Client: Which surface of the target does my minibinder cover? The target is the sporulation protein YabP from Bacillales.

Target: MLNRKLMEISGVLNVESFDSEEFLLETECGFLMIRGQNLHIKNLNLEQGLVAIEGLVSETAYIDGNAQSKTKGIFGKLFK

Starting binder: SPSKEEKVAQAIAVYIAQVMSQRGLGSPREIFKEARGMSPKELYERYKDNLDSDELEVLKEIMAEA

Structure prediction before any mutation:
């Protein structure tokens, strides 16, 4: 397996935070957490809602916006 | 949805955070946390001394589109 991947995400409304090991993106489907190594933004086109991230991706998880009472459980999954 | 100026400001903030972090001036997370929410002009004024001439030209090109 190659040491590097290009991941393209659509429906992105905002980049909430990022660094080389973790991205948090606000999307039309909720917050998307991406974890990995040597991550960086390759392309950003917020007019089209597109973000391309390059690096070694190890995890991805969406925050489910279905119910507020489940927010803590969703965050627990993101930190496991 | 964000205005055109807000999208331009976001693009500038991301660019600044990645460029400065590649130079060891901080983590992208910490730099972007400070930079997000600023207007394009505020971003230029705050960060222009941290950027070289090529990087400033990129910033000015992004700002000119706004």
């Amino acid at each position: 397996m190659l040491n590097r991947k290009l991941m393209e995400i659509s429906g992105v409304l905002n980049v909430e935070s990022f660094d080389s090991e973790e991205f948090l993106l606000e999307t039309e489907c909720g917050f998307l957490m991406i974890r990995g190594q040597n991550l960086h933004i390759k392309n950003l086109n917020l007019e089209q809602g597109l973000v391309a991230i390059e690096g070694l991706v190890s995890e991805t998880a969406y925050i489910d916006g279905n119910a507020q009472s489940k927010t803590k459980g969703i965050f627990g999954k993101l930190f496991k | 949805s964000p205005s055109k100026e807000e999208k331009v400001a976001q693009a500038i903030a991301v660019y600044i955070a990645q460029v400065m972090s590649q130079r060891g001036l901080g983590s992208p997370r910490e730099i972007f946390k400070e930079a997000r929410g600023m207007s394009p002009k505020e971003l230029y004024e705050r960060y222009k001394d941290n950027l070289d001439s090529d990087e400033l030209e990129v910033l000015k090109e992004i700002m000119a589109e706004a």

Consultant: It covers a patch of strands and an adjoining loop, where the target's hydrophobic V15, F18, I41, L44 and L46 lie beside its acidic E16, D19 and E22. The binder approaches mainly with its first two helices. All structures and outcomes here come from computation, with no experimental test behind them.

Client: In the first round, what does the binder mutation A17L do to complex formation?

Consultant: It is predicted to be strongly disfavoured, so alanine stays. A17, in helix 1, rests against the target's F18. With leucine, no reliable binding pose emerges, which suggests there is too little room for a larger side chain.

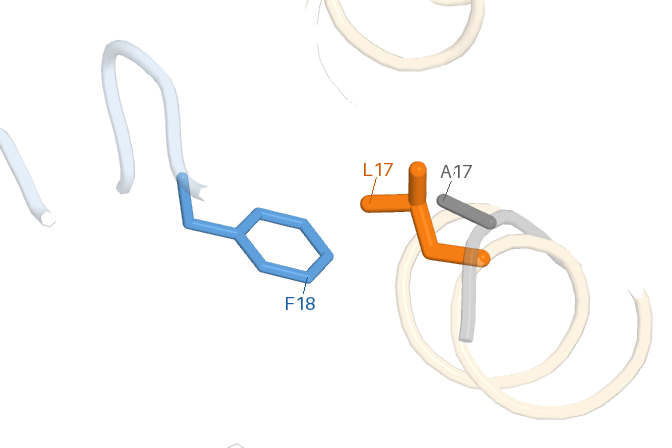
A17L laid onto the earlier pose beside the target's F18, with the old side chain gray, the new one orange and the target blue. These views use one predicted model apiece and draw its polar contacts as dashes; the description keeps to bonds found in a majority of the models.

Client: I'm considering ordering E65R. Does it bind better or worse than the starting design?

Consultant: Better, by prediction, making it the best design so far. The glutamate in helix 4 has no lasting target contact, while arginine just grazes the target's L44 and E47. Such faint contacts explain little, though reversing the charge may suit this acidic surface.

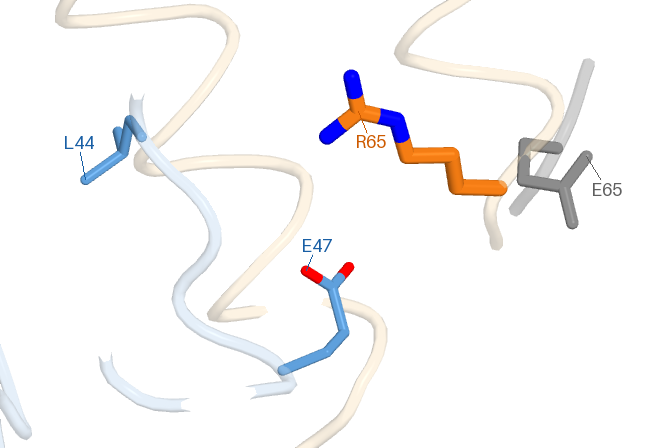
E65R with the target's L44 and E47.

Client: What is the expected outcome of P2I/A11G/R65K against that design?

Consultant: Binding is likely comparable, and none of them is kept. Binder position 2, in the opening loop, brushes the target's L13 before and after, as position 11 in helix 1 does L44. Lysine at 65 loses arginine's faint contacts but stays positive. Their individual effects can't be separated.

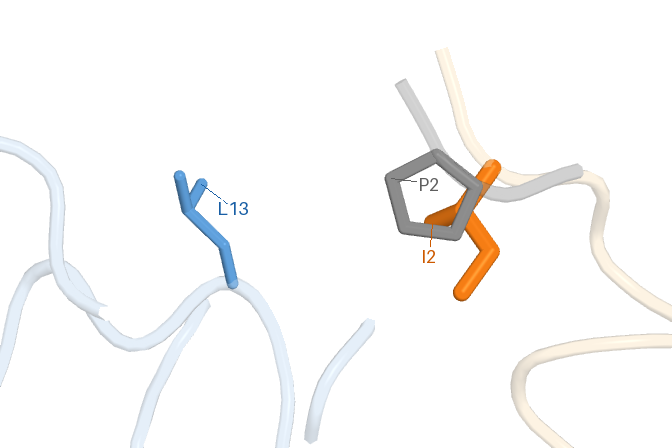
P2I with the target's L13.

Client: Does K4R leave binding unchanged?

Consultant: Yes, it is predicted to be about the same, so lysine remains. K4, early in helix 1, has no consistent contact here. Arginine keeps the charge and only skims the target's E47.

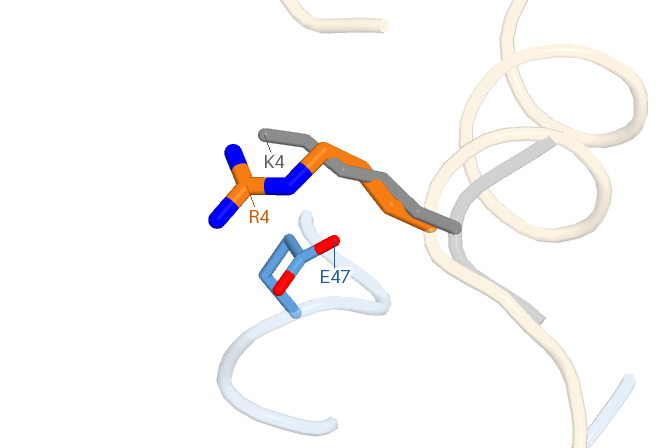
K4R with the target's E47.

Client: Does A11E enhance binding?

Consultant: Yes, it enhances predicted binding, and E65R/A11E becomes the best design so far. Alanine hardly reaches the target's L44. Glutamate lies along L44, N45 and L46 and hydrogen-bonds to the backbone of L46. Its length and polar tip probably anchor helix 1 where the target's strand turns into a loop.

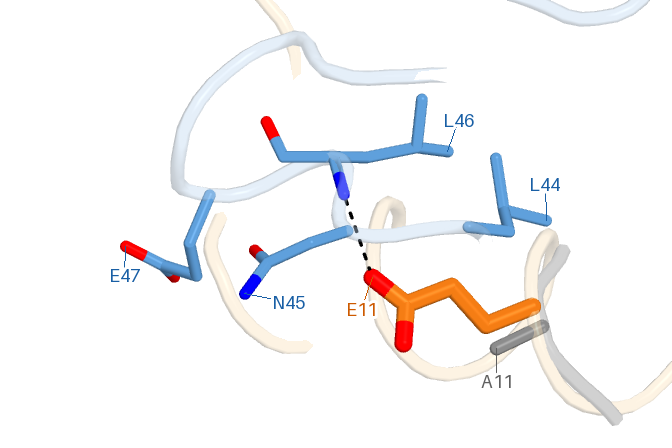
A11E with the target's L44, N45, L46 and E47.

Client: Tell me plainly whether A17P helps or harms.

Consultant: It harms predicted binding badly and is dropped. Proline still meets the target's F18, but the binder's R29 loses its hydrogen bond to the target's S17. Proline lacks the backbone NH a helix relies on, so it may distort helix 1 and shift neighbouring contacts.

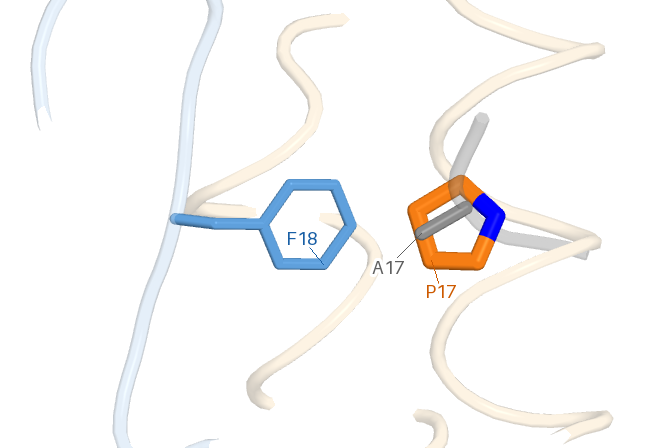
A17P with the target's F18.

Client: How does E61A affect complex formation?

Consultant: It is predicted to be essentially unaffected, so E61 stays. Neither side chain at this helix 4 position holds a contact with the target. Evidently, simply removing a negative charge from the binder isn't enough.

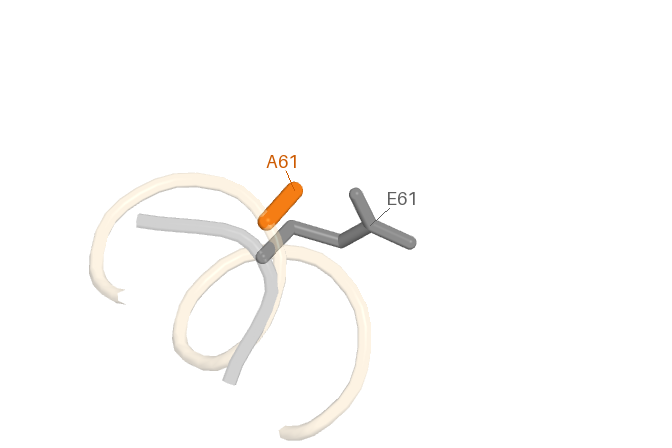
E61A, with no target residue close enough to draw.

Client: If I order P28Q, should I expect better or worse binding?

Consultant: Worse; predicted binding drops, and proline is retained. Both residues sit against the target's F18 and D19 from helix 2. With glutamine, however, the binder's neighbouring R29 loses its backbone hydrogen bond with F18 and its salt bridge to the target's E22. Proline's rigidity probably holds R29 in position.

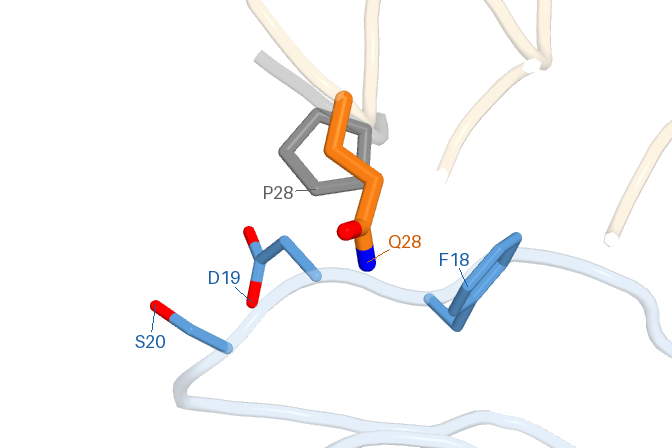
P28Q with the target's F18, D19 and S20.

Client: What is the expected result for V14A?

Consultant: Likely comparable binding, so valine stays in the best design so far. From helix 1 it touches the target's V15, F18, I41 and L44, whereas alanine reaches only F18. The contacts don't explain why losing that much hydrophobic packing costs so little.

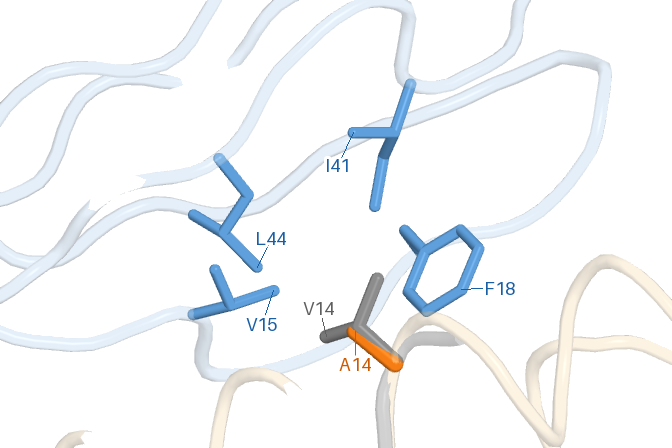
V14A with the target's V15, F18, I41 and L44.

Client: Is binding unchanged with Q18L?

Consultant: No, predicted binding falls sharply, and glutamine is kept. Q18, in helix 1, lies against the target's H40 and I41 and hydrogen-bonds to the I41 backbone. Leucine contacts the target's F18 and I41 but cannot make that bond, and the binder's V14 loses touch with I41. That stretch of backbone seems to need a polar partner.

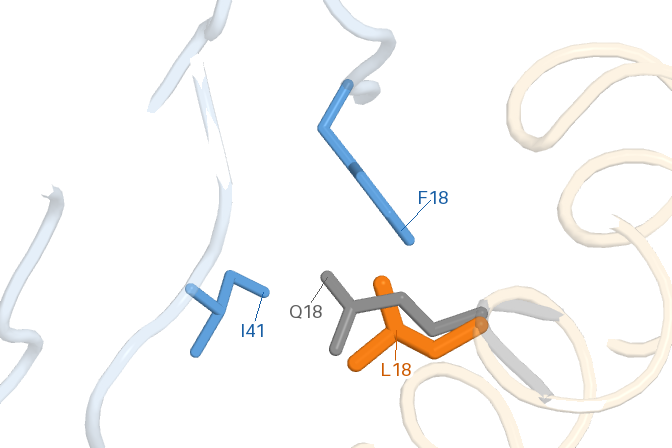
Q18L with the target's F18 and I41, the old binder laid onto the new pose.

Client: Does Q18S improve binding?

Consultant: No, it reduces predicted binding, though less than leucine does, and it isn't carried forward. Serine loses the H40 and I41 contacts, hydrogen bond included, and only brushes the target's F18. It is polar but apparently too short, so reach seems to matter as well.

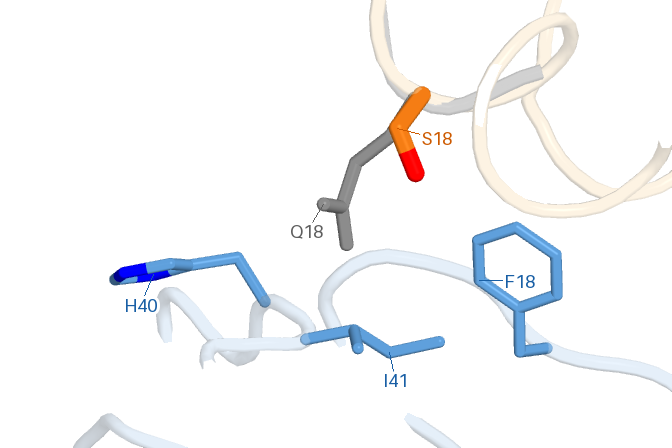
Q18S with the target's F18, H40 and I41.

Client: With E11 now in the binder, does K4R help or harm?

Consultant: Neither, really, according to the prediction, so lysine stays. In this design K4 rests against the target's E47, and arginine touches it more lightly. The two positive side chains look interchangeable here.

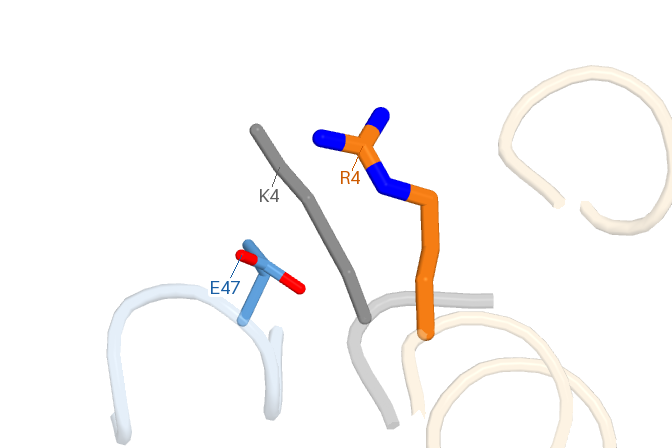
K4R with the target's E47.

Client: What do you predict for complex formation with S3L?

Consultant: No real change is predicted, and serine remains. Position 3, in the binder's opening loop, has no sustained target contact with either residue. The adjacent K4 gains a salt bridge to the target's E47, without evident benefit.

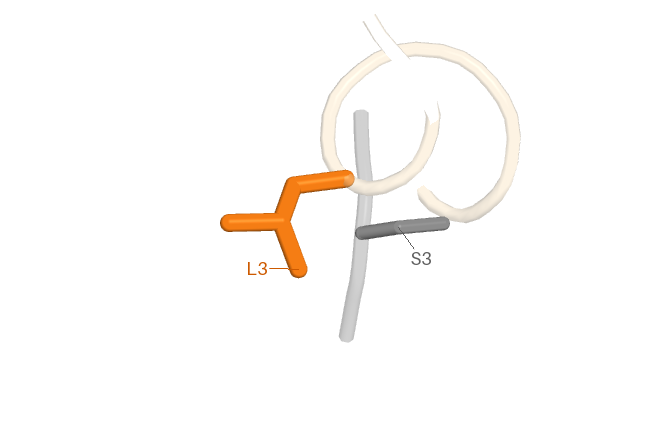
S3L, with no target residue near enough to show.

Client: I'm weighing an order of K4R/Q10V/V14A. Is it better or worse than the best design so far?

Consultant: Better; predicted binding improves, and all three helix 1 mutations are carried forward. R4 forms a salt bridge with the target's E47. Q10 hydrogen-bonds to the target's N14 and V15 backbone and touches L46; valine gives up those bonds and nestles against V15 and L46. A14 again keeps only the target's F18.

Valine plausibly suits those two hydrophobic neighbours. K4R and V14A each make little difference alone, but Q10V isn't tried by itself, so the gain belongs to the combination.

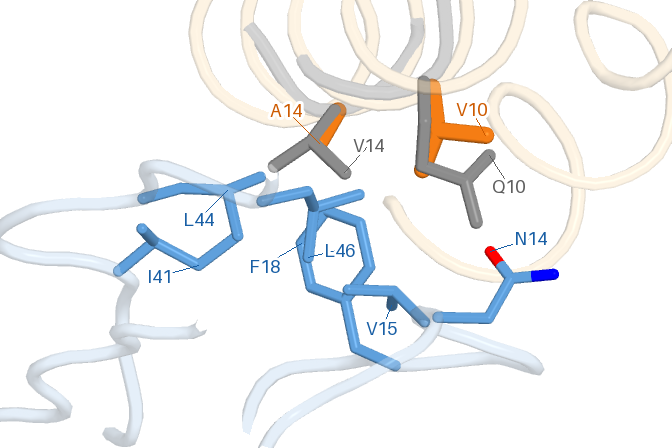
Q10V and V14A with the target's N14, V15, F18, I41, L44 and L46.

Client: What is the expected outcome of Q18L on this new background?

Consultant: Binding is likely to be severely impaired, so Q18 stays. Leucine makes only glancing contact with the target's F18, H40 and I41, and the hydrogen bond to the I41 backbone is gone. The binder's R36 also stops lying against the target's E16. Again, hydrophobic bulk seems a poor substitute for glutamine's amide.

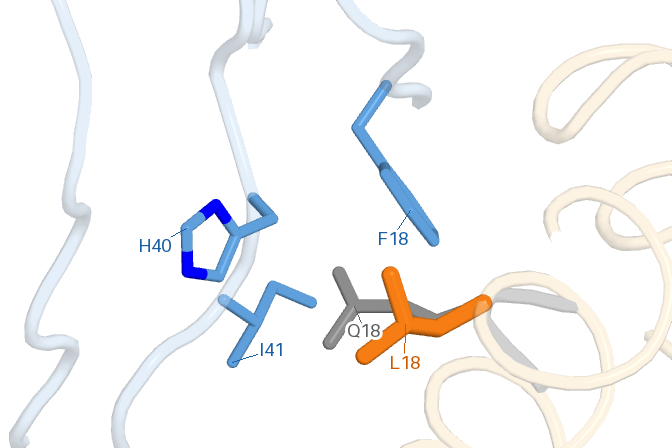
Q18L with the target's F18, H40 and I41.

Client: Does E11I leave binding as it is?

Consultant: No, predicted binding goes far down, and glutamate is retained. E11 runs along the target's L44, N45 and L46, bonding to the L46 backbone, while the isoleucine variant has no dependable pose. Alanine lacks that bond too yet is tolerated, so isoleucine's branched bulk may also crowd the site.

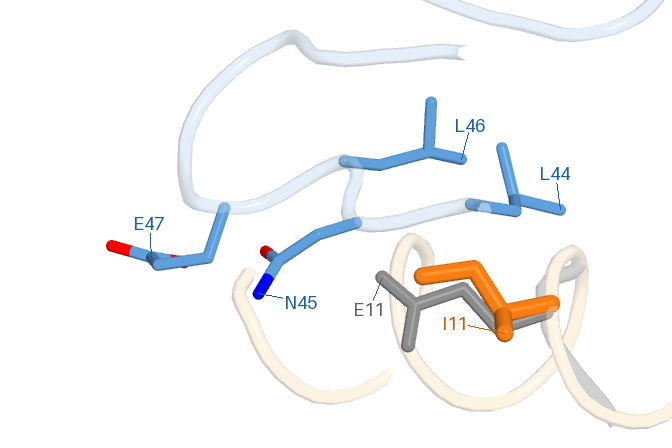
E11I laid onto the earlier pose, with the target's L44, N45, L46 and E47.

Client: Which design comes out best overall?

Consultant: The one carrying K4R/Q10V/A11E/V14A/E65R. It is predicted to bind far better than the starting design, with a confidently modelled interface.

Final binder: SPSREEKVAVEIAAYIAQVMSQRGLGSPREIFKEARGMSPKELYERYKDNLDSDELEVLKEIMARA

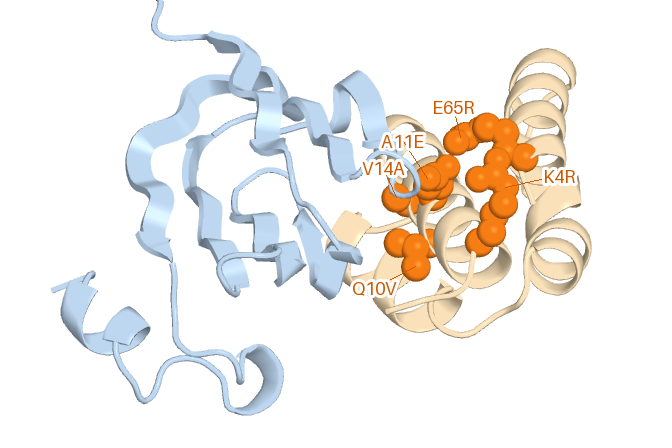
The whole final complex, with the target pale blue, the binder pale orange and side chains that differ from the start as orange spheres.

Client: So what does this target want from a binder?

Consultant: The predictions favor long polar side chains that reach its backbone: binder E11 for the target's L46, and binder Q18 for its I41. Around the target's F18, they favor a small alanine at binder position 17 and proline at 28, with F32 covering the target's V15, S17 and F18. Position 14 accepts valine or alanine, and valine at 10 suits the target's V15 and L46, at least alongside R4 and A14.

Positive side chains meet the acidic residues in the modelled complex: binder R29 pairs with D19 and E22, R36 with E16, and R4 and K7 with E47. K7, R29, F32 and R36 are never varied, so their roles rest on contacts alone. Arginine is favored over glutamate at 65 despite making little contact, while the changes at 3 and 61 hardly matter.

The predictions argue against leucine or proline at 17, leucine or serine at 18, isoleucine at 11 and glutamine at 28.